The target was an antibiotic biosynthesis monooxygenase from a Geodermatophilaceae bacterium.

Target sequence: MIIVLAQASARPEHRDALAEALTRASVTSRNDPGCLAYSFHSDVEDANAFTSIERWENREDLDAHLATPHVAELIGGLQGKVTGPPVITVYEVSSSSVVG

Starting nanobody, numbered sequentially along the chain: QVQLVESGGGLVQAGGSLRLSCAASGITLRNYDMGWYRQAPGKERELVAGIEALYGTTYYADSVKGRFTISRDNAKNTVYLQMNSLKPEDTAVYYCAAWRIYPRFEFYWGQGTQVTVSS

Predicted complex (target, then binder):
């Protein structure tokens, strides 16, 4: 199982447009093979800061997702809306359990 | 320093053809996903054709499917867009892009080349 955190900060004048694009990306990404969960979150202390929390079955499915046209469209569409390149961190999970 | 330099744009009559070229320096294009985007005045850039690095799988927007072909020449470090059966709606600035996620996020734009399709 793979966990991904993707972080990007909106330029203030484009914050709402970015949020809409990230919402559409979330809906589309949940339909990609191997996607177990996918959502974007706004930071309660910085409304311009967005973080995805993603779960993928395996690395192969994540890599296939990243190669899709809809991800390419999202990445290209970020130009001019973000303050810098997104930071994407991939965690390979060896085990997990629910507390309780 | 990474540079992507487009060429081959210009004015063409509807129904005509153009071939765009994107020559890269500072990176080896074989290792990058690549695409052609276009931007008409007042609109956002849209991906019209792409080719991914690993398997060379190609993508085309529905509006250009069957008319445009993306290709890559690794020996020349160049990507091409063959545009056939051009329509006035294809009028835009065309941008080459190259990107990869690993080992870190990189994204590069070219300067753009104007394509104008007259009726």
């Amino acid at each position: 199982m793979i966990i991904v955190l993707a972080q990007a900060s909106a330029r203030p004048e484009h914050r709402d447009a970015l949020a809409e694009a990230l919402t559409r990306a979330s809906v589309t990404s949940r339909n990609d093979p191997g996607c177990l969960a996918y959502s974007f979150h706004s930071d309660v202390e910085d409304a311009n800061a967005f973080t995805s929390i993603e779960r993928w079955e395996n690395r192969e499915d994540l890599d296939a997702h990243l190669a899709t046209p809809h991800v390419a469209e999202l990445i290209g569409g970020l130009q001019g809306k973000v303050t810098g390149p997104p930071v994407i961190t991939v965690y390979e999970v060896s085990s997990s359990s629910v507390v309780g | 320093q990474v540079q992507l330099v487009e060429s081959g744009g210009g004015l063409v009559q509807a129904g005509g053809s153009l071939r765009l070229s994107c020559a890269a320096s500072g990176i080896t294009l074989r290792n990058y996903d690549m695409g052609w985007y276009r931007q008409a005045p007042g609109k956002e850039r849209e991906l019209v054709a792409g080719i991914e690095a690993l398997y060379g799988t190609t993508y085309y927007a529905d509006s250009v499917k069957g008319r445009f072909t993306i290709s890559r020449d690794n020996a020349k470090n160049t990507v091409y867009l063959q545009m056939n059966s051009l329509k006035p709606e294809d009028t835009a600035v065309y941008y080459c892009a190259a990107w990869r996620i690993y080992p870190r996020f990189e994204f590069y734009w070219g300067q753009g080349t104007q394509v104008t399709v007259s009726s």

All structures and outcomes below came from computation, and no affinity was measured.

## Variant 1

The swap p.Phe107Lys replaced a ring in the nanobody's CDR3 that lay against target Ile75, Gly76 and Gln79. Computed binding fell sharply, and the starting design remained the baseline. The complex could not be placed reliably, so the new contacts were unknown. A charged, flexible lysine was probably a poor cover for this largely nonpolar patch.

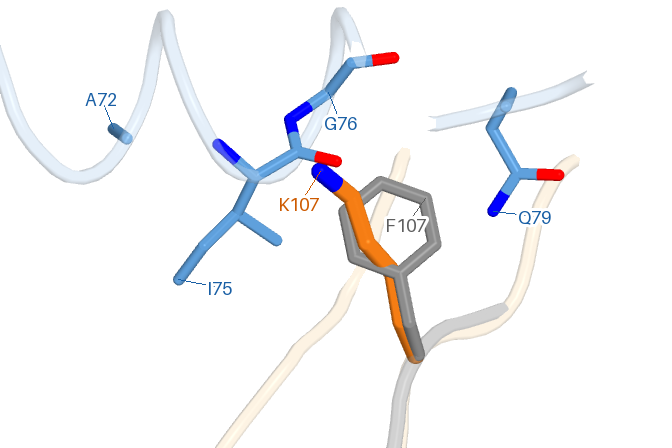
Binder p.Phe107Lys overlaid on the baseline pose near Ala72, Ile75, Gly76 and Gln79, with the old side chain gray, the new one orange and target residues blue. These views use one predicted model apiece and draw its polar contacts as dashes; some don't hold up in repeat predictions, and the text doesn't count them.

## Variant 2

In p.Tyr59Phe/p.Ile101Arg/p.Phe105Asp, the original CDR2 tyrosine had touched target Pro69, the CDR3 isoleucine Leu66 and Ile88, and the CDR3 phenylalanine Ile75, Pro85 and Pro86. The variant was far inferior by the score and was dropped. No dependable pose emerged. Putting two charges against hydrophobic surface may have been costly, although the swaps' effects could not be separated.

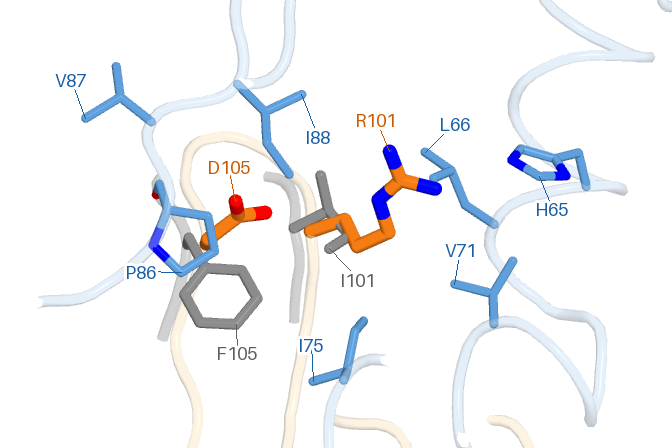
Binder p.Ile101Arg/p.Phe105Asp overlaid on the baseline pose near target Leu66, Ile75, Pro86 and Ile88.

## Variant 3

CDR2 Glu52, which only grazed target Ala67, was neutralized by p.Glu52Gln. Computed binding went up, making this the baseline. Gln52 rested against Ala67 and hydrogen-bonded to its backbone. Unlike a charged carboxylate, an amide can donate a hydrogen bond, which plausibly suited this helical site.

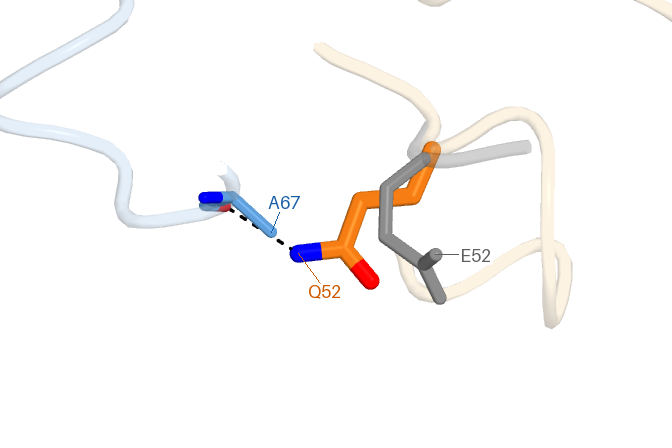
Binder p.Glu52Gln beside target Ala67.

## Variant 4

With p.Phe105Met, a flexible chain replaced the ring covering target Ile75, Pro85 and Pro86. By the model, the variant was much less likely to bind, and it was set aside. Met105 reached Ile75 and Pro86 but not Pro85, suggesting that hydrophobicity could not substitute for phenylalanine's shape.

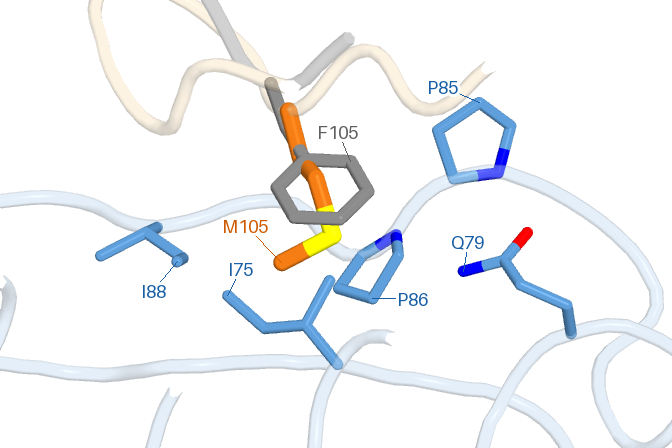
Binder p.Phe105Met near target Ile75, Pro85 and Pro86.

## Variant 5

The swap p.Phe105Tyr added a hydroxyl to the same ring over target Ile75, Pro85 and Pro86. Computed binding dropped steeply, so Phe105 stayed. Tyrosine kept all three partners, and the contacts therefore did not explain the loss. The hydroxyl may have been hard to accommodate in nonpolar surroundings.

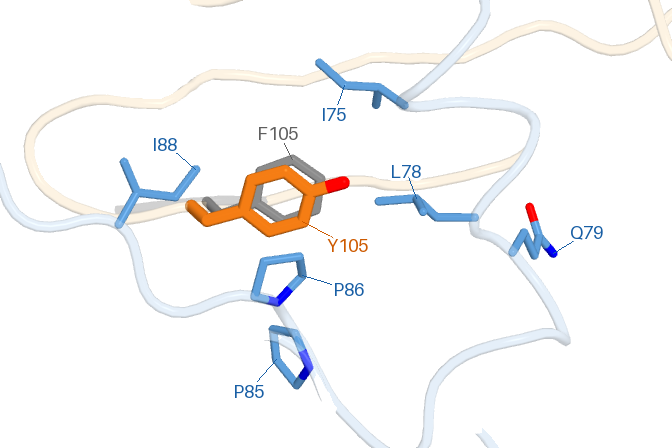
Binder p.Phe105Tyr among target Ile75, Leu78, Pro85 and Pro86.

## Variant 6

Next, p.Phe105Trp enlarged the ring facing target Ile75, Pro85 and Pro86. The result was inferior by the score and was not retained. Trp105 held those contacts and added Leu78 and Ile88. Its broad face may have preserved part of the fit, but touching more of the target brought no advantage.

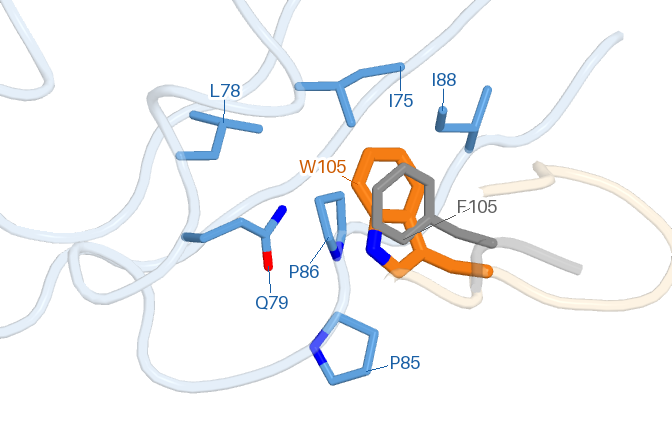
Binder p.Phe105Trp near target Ile75, Leu78, Pro85, Pro86 and Ile88.

## Variant 7

Before p.Tyr102Leu, the CDR3 tyrosine had hydrogen-bonded to target Arg59 and leaned on Arg59 and Leu66. The model rated the variant more likely to bind, and it became the baseline. Leu102 gave up Arg59 and nestled against Leu66, Ile88 and Val90. A compact fit between the target's helix and strand apparently outweighed the lost hydrogen bond.

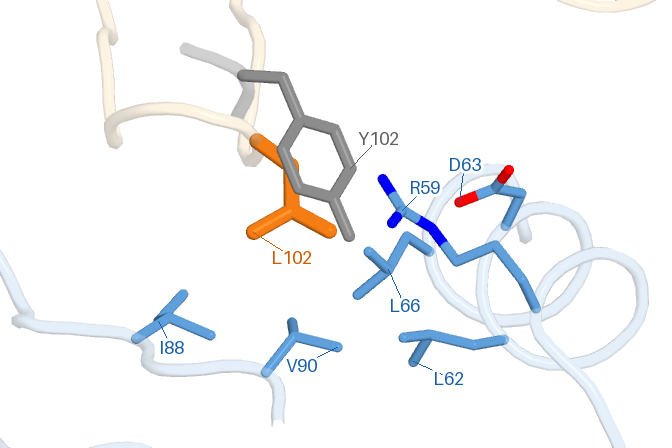
Binder p.Tyr102Leu with target Arg59, Leu66, Ile88 and Val90.

## Variant 8

The swap p.Asp33Asn removed the charge from a CDR1 residue with no persistent target contact. Computed binding went down markedly, and Asp33 was kept. Asn33 also lacked a steady partner, but binder Trp99 lost its contact with target Ile75. The aspartate may have supported the CDR3 conformation indirectly.

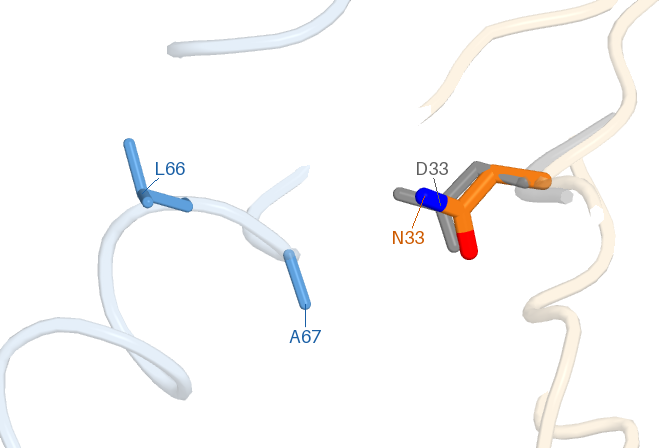
Binder p.Asp33Asn with target Leu66 and Ala67.

## Variant 9

In p.Phe105Ile, a branched chain replaced the ring on target Ile75, Pro85 and Pro86. This proved far inferior by the score, leaving the baseline in place. Ile105 traded Pro85 for Ile88. Binder Leu47 gained target Glu73, but binder Glu44 lost a salt bridge to Lys81, Trp99 lost Ile75 and Leu102 lost Val90. The altered shape seemed to disturb packing well beyond the swap.

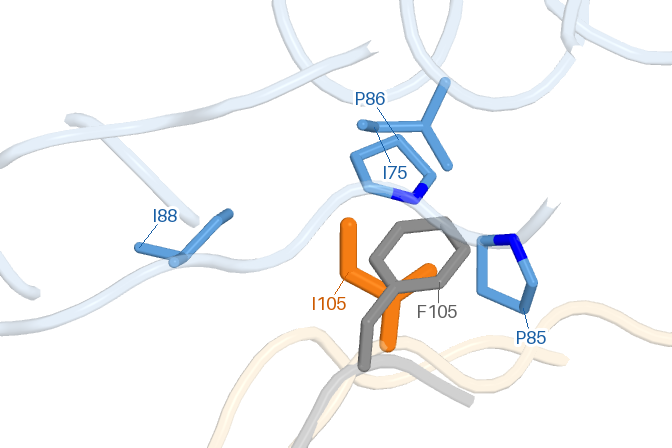
Binder p.Phe105Ile near target Ile75, Pro85, Pro86 and Ile88.

## Variant 10

Binder Phe107, then resting on target Ile75 and Gly76, received a hydroxyl through p.Phe107Tyr. The variant was less likely to bind, by the model, and was discarded. Tyr107 merely brushed Val82, Pro85 and Pro86. Binder Leu47 picked up target Ala72 and Glu73, and Tyr59 picked up Ala72, but these gains apparently did not offset the ring's departure from the helix.

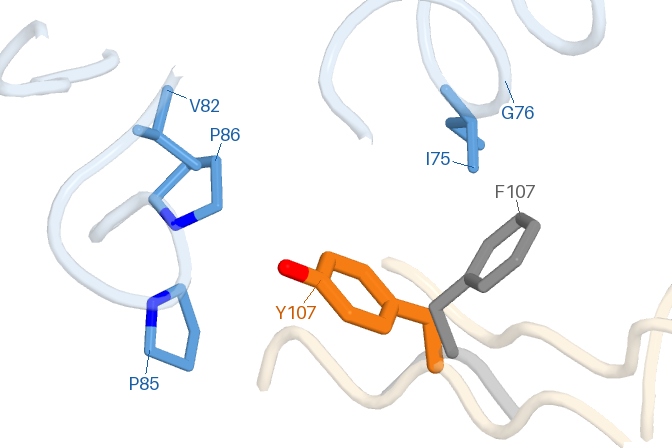
Binder p.Phe107Tyr with target Ile75, Gly76, Val82, Pro85 and Pro86.

## Variant 11

The CDR2 swaps p.Ala53Ser/p.Leu54Arg/p.Tyr55Arg lay at the edge of the interface. Ala53 had no steady partner, Leu54 skimmed target Asp63, and Tyr55 skimmed Glu60 and Ala64. Computed binding rose, and all three swaps entered the baseline. Arg54 lightly touched Asp63, Ala64 and Ala67, while Ser53 and Arg55 made no lasting contact. Positive charge near acidic Glu60 and Asp63 may have helped, but no salt bridge appeared and no single swap could be credited.

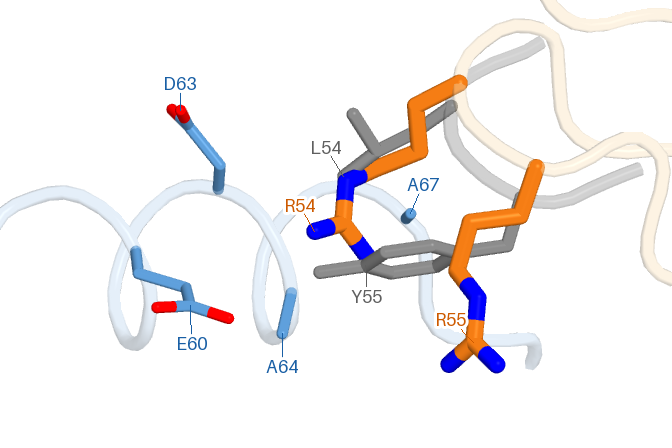
Binder p.Leu54Arg/p.Tyr55Arg near target Glu60, Asp63, Ala64 and Ala67.

## Variant 12

The combination p.Gln52Asp/p.Arg54Leu/p.Leu102Arg altered the glutamine bonded to target Ala67, the arginine grazing Asp63, Ala64 and Ala67, and the leucine on Leu66, Ile88 and Val90. By the score it was greatly inferior, and it was abandoned. Asp52 touched Ala67 without the hydrogen bond, and Leu54 had no steady partner. Arg102 formed a salt bridge with Asp63 but sat close to the like-charged Arg59. Repulsion, lost packing at 102 and the missing hydrogen bond could each have contributed, even though binder Ile101 gained target Ile88.

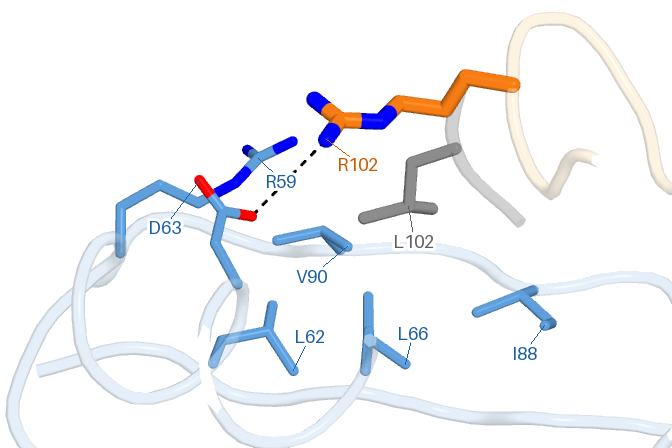
Binder p.Leu102Arg with target Arg59, Asp63, Leu66, Ile88 and Val90.

## Variant 13

The same positions changed in p.Gln52Asp/p.Arg54Ile/p.Leu102Tyr, again starting from the bond to target Ala67, the light contacts around Asp63, and the packing on Leu66, Ile88 and Val90. A large fall in computed binding left the baseline unchanged. Asp52 again lacked the hydrogen bond, Ile54 found no stable partner, and Tyr102 missed Ile88. Binder Ile101 also lost target Ile75, while Leu47 gained a backbone hydrogen bond to Glu73 and Tyr59 reached Ala72. The swaps worked against features of all three earlier gains, which may explain the size of the drop.

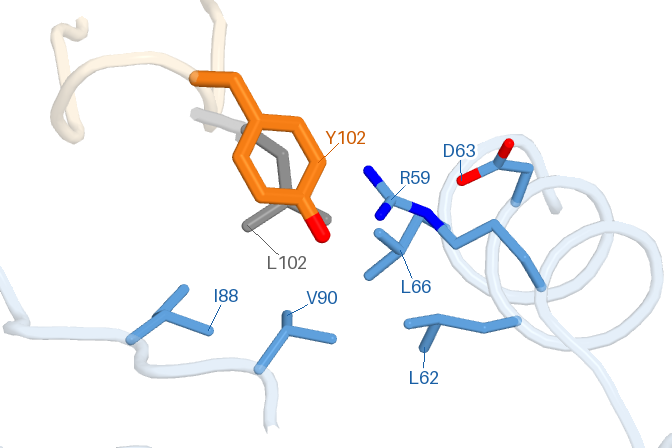
Binder p.Leu102Tyr beside target Arg59, Leu66, Ile88 and Val90.

## Variant 14

The swap p.Arg54Lys kept the charge of a residue that brushed target Asp63, Ala64 and Ala67. Computed binding was essentially unchanged, and the baseline kept Arg54. Lys54 grazed only Asp63, suggesting that arginine's particular shape mattered little at this peripheral site.

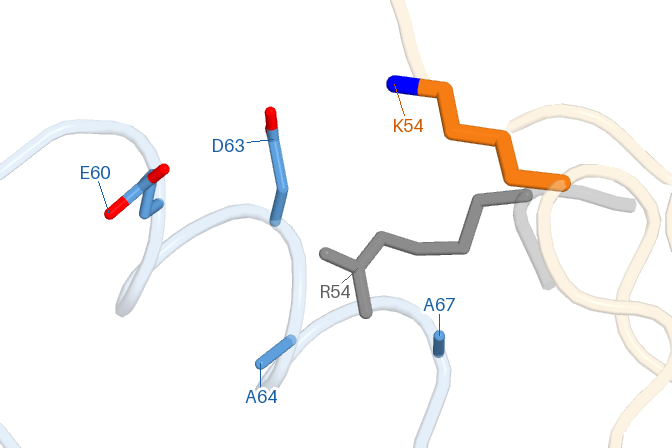
Binder p.Arg54Lys near target Glu60, Asp63, Ala64 and Ala67.

## Variant 15

Binder Ile101 lay against target Leu66 and Ile75 before p.Ile101Tyr. The model judged this variant less likely to bind, and it was not pursued. Tyr101 touched Leu66 and hydrogen-bonded to its backbone but left Ile75. Although binder Leu47 gained a backbone hydrogen bond to target Glu73, Leu102 lost Leu66 and Ile88, and Phe105 lost Pro85. The larger ring probably unsettled its CDR3 neighbors.

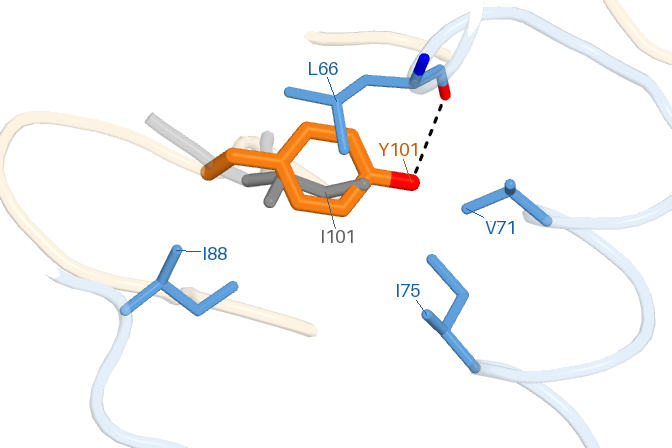
Binder p.Ile101Tyr among target Leu66, Val71, Ile75 and Ile88.

## Variant 16

With p.Phe105Leu, leucine took the place of the ring on target Ile75, Pro85 and Pro86. Computed binding declined heavily, and Phe105 remained. Leu105 missed Pro85 and binder Trp109 lost target Gln79, though Leu47 gained the backbone bond to Glu73. Leucine probably lacked the flat face needed to span both prolines.

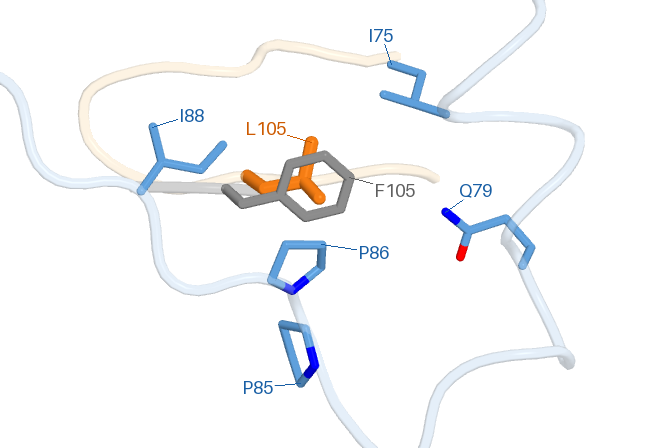
Binder p.Phe105Leu near target Ile75, Gln79, Pro85 and Pro86.

## Variant 17

In p.Tyr59Pro/p.Leu102Phe/p.Phe107Asp, the outgoing tyrosine had touched target Pro69, the leucine Leu66, Ile88 and Val90, and the phenylalanine Ile75, Gly76 and Gln79. The variant was much less likely to bind, by the model, and none of its swaps was kept. Pro59 retained Pro69, Phe102 exchanged Ile88 for Arg59, and Asp107 only skimmed Gln79. Binder Ile101 lost target Ile75, while Tyr37, Leu47 and Arg55 gained contacts with Ala72, Glu73 and Ala64, respectively. Lost hydrophobic packing at 107 was a plausible contributor but was not isolated.

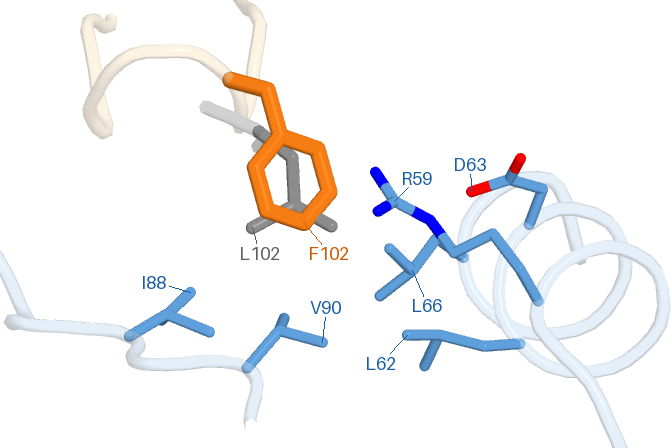
Binder p.Leu102Phe with target Arg59, Leu66, Ile88 and Val90.

## Variant 18

The swap p.Phe105Val shortened the side chain covering target Ile75, Pro85 and Pro86. It was inferior by the score, by a wide margin, and the baseline stood. Val105 touched Ile75, Pro86 and Ile88 but not Pro85. Binder Leu47 gained the backbone bond to target Glu73, whereas Tyr37 lost Gly76, Trp99 lost Ile75 and Leu102 lost Ile88. Valine seemed too small to hold the surrounding interface in place.

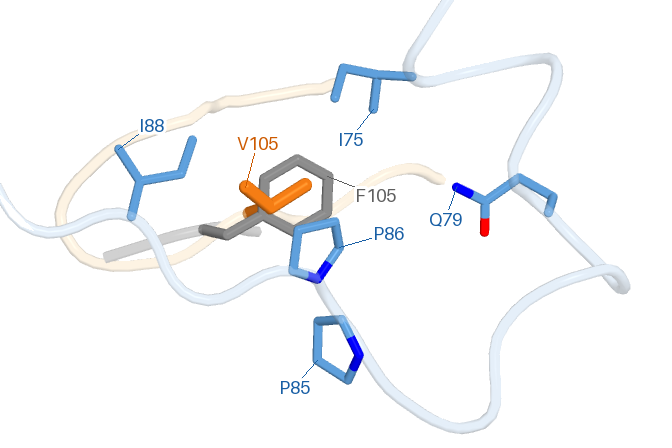
Binder p.Phe105Val near target Ile75, Pro85, Pro86 and Ile88.

## Final design and target preferences

The best design was variant 11, carrying p.Glu52Gln/p.Ala53Ser/p.Leu54Arg/p.Tyr55Arg/p.Tyr102Leu. It was far superior to the start by the score, and its interface was predicted with confidence.

Final sequence: QVQLVESGGGLVQAGGSLRLSCAASGITLRNYDMGWYRQAPGKERELVAGIQSRRGTTYYADSVKGRFTISRDNAKNTVYLQMNSLKPEDTAVYYCAAWRILPRFEFYWGQGTQVTVSS

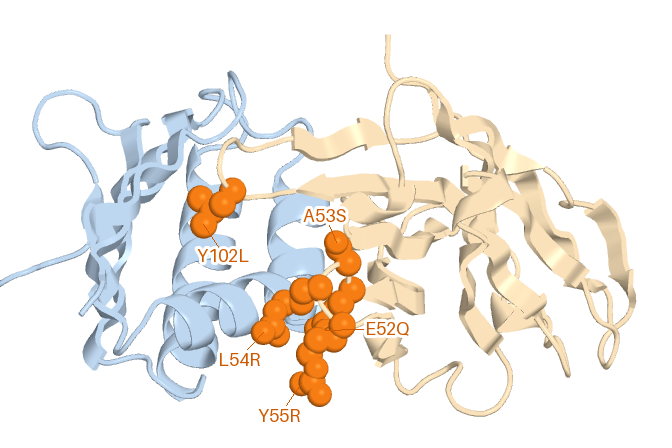
The final complex, with the target pale blue, the binder pale orange and side chains differing from the start as orange spheres.

The predictions favored a closely fitted hydrophobic CDR3. Phenylalanine was preferred at binder position 105, over target Ile75, Pro85 and Pro86, and at 107, over Ile75, Gly76 and Gln79. Branched aliphatic residues suited 101, where isoleucine met Leu66 and Ile75, and 102, where leucine met Leu66, Ile88 and Val90. Binder Trp99, Tyr37, Leu47, Tyr59 and Trp109 completed the interface along target residues 69 to 79, though none was varied alone.

Outside CDR3, the model favored an amide at binder position 52 for the target's Ala67 backbone, aspartate at 33, and a more polar, positively charged CDR2 edge near target Glu60 and Asp63, with arginine or lysine at 54. It disfavored charges on the hydrophobic patch, hydroxyls on either phenylalanine, aliphatic or larger side chains at 105, and tyrosine at 101 or 102, even where these offered an extra contact or hydrogen bond.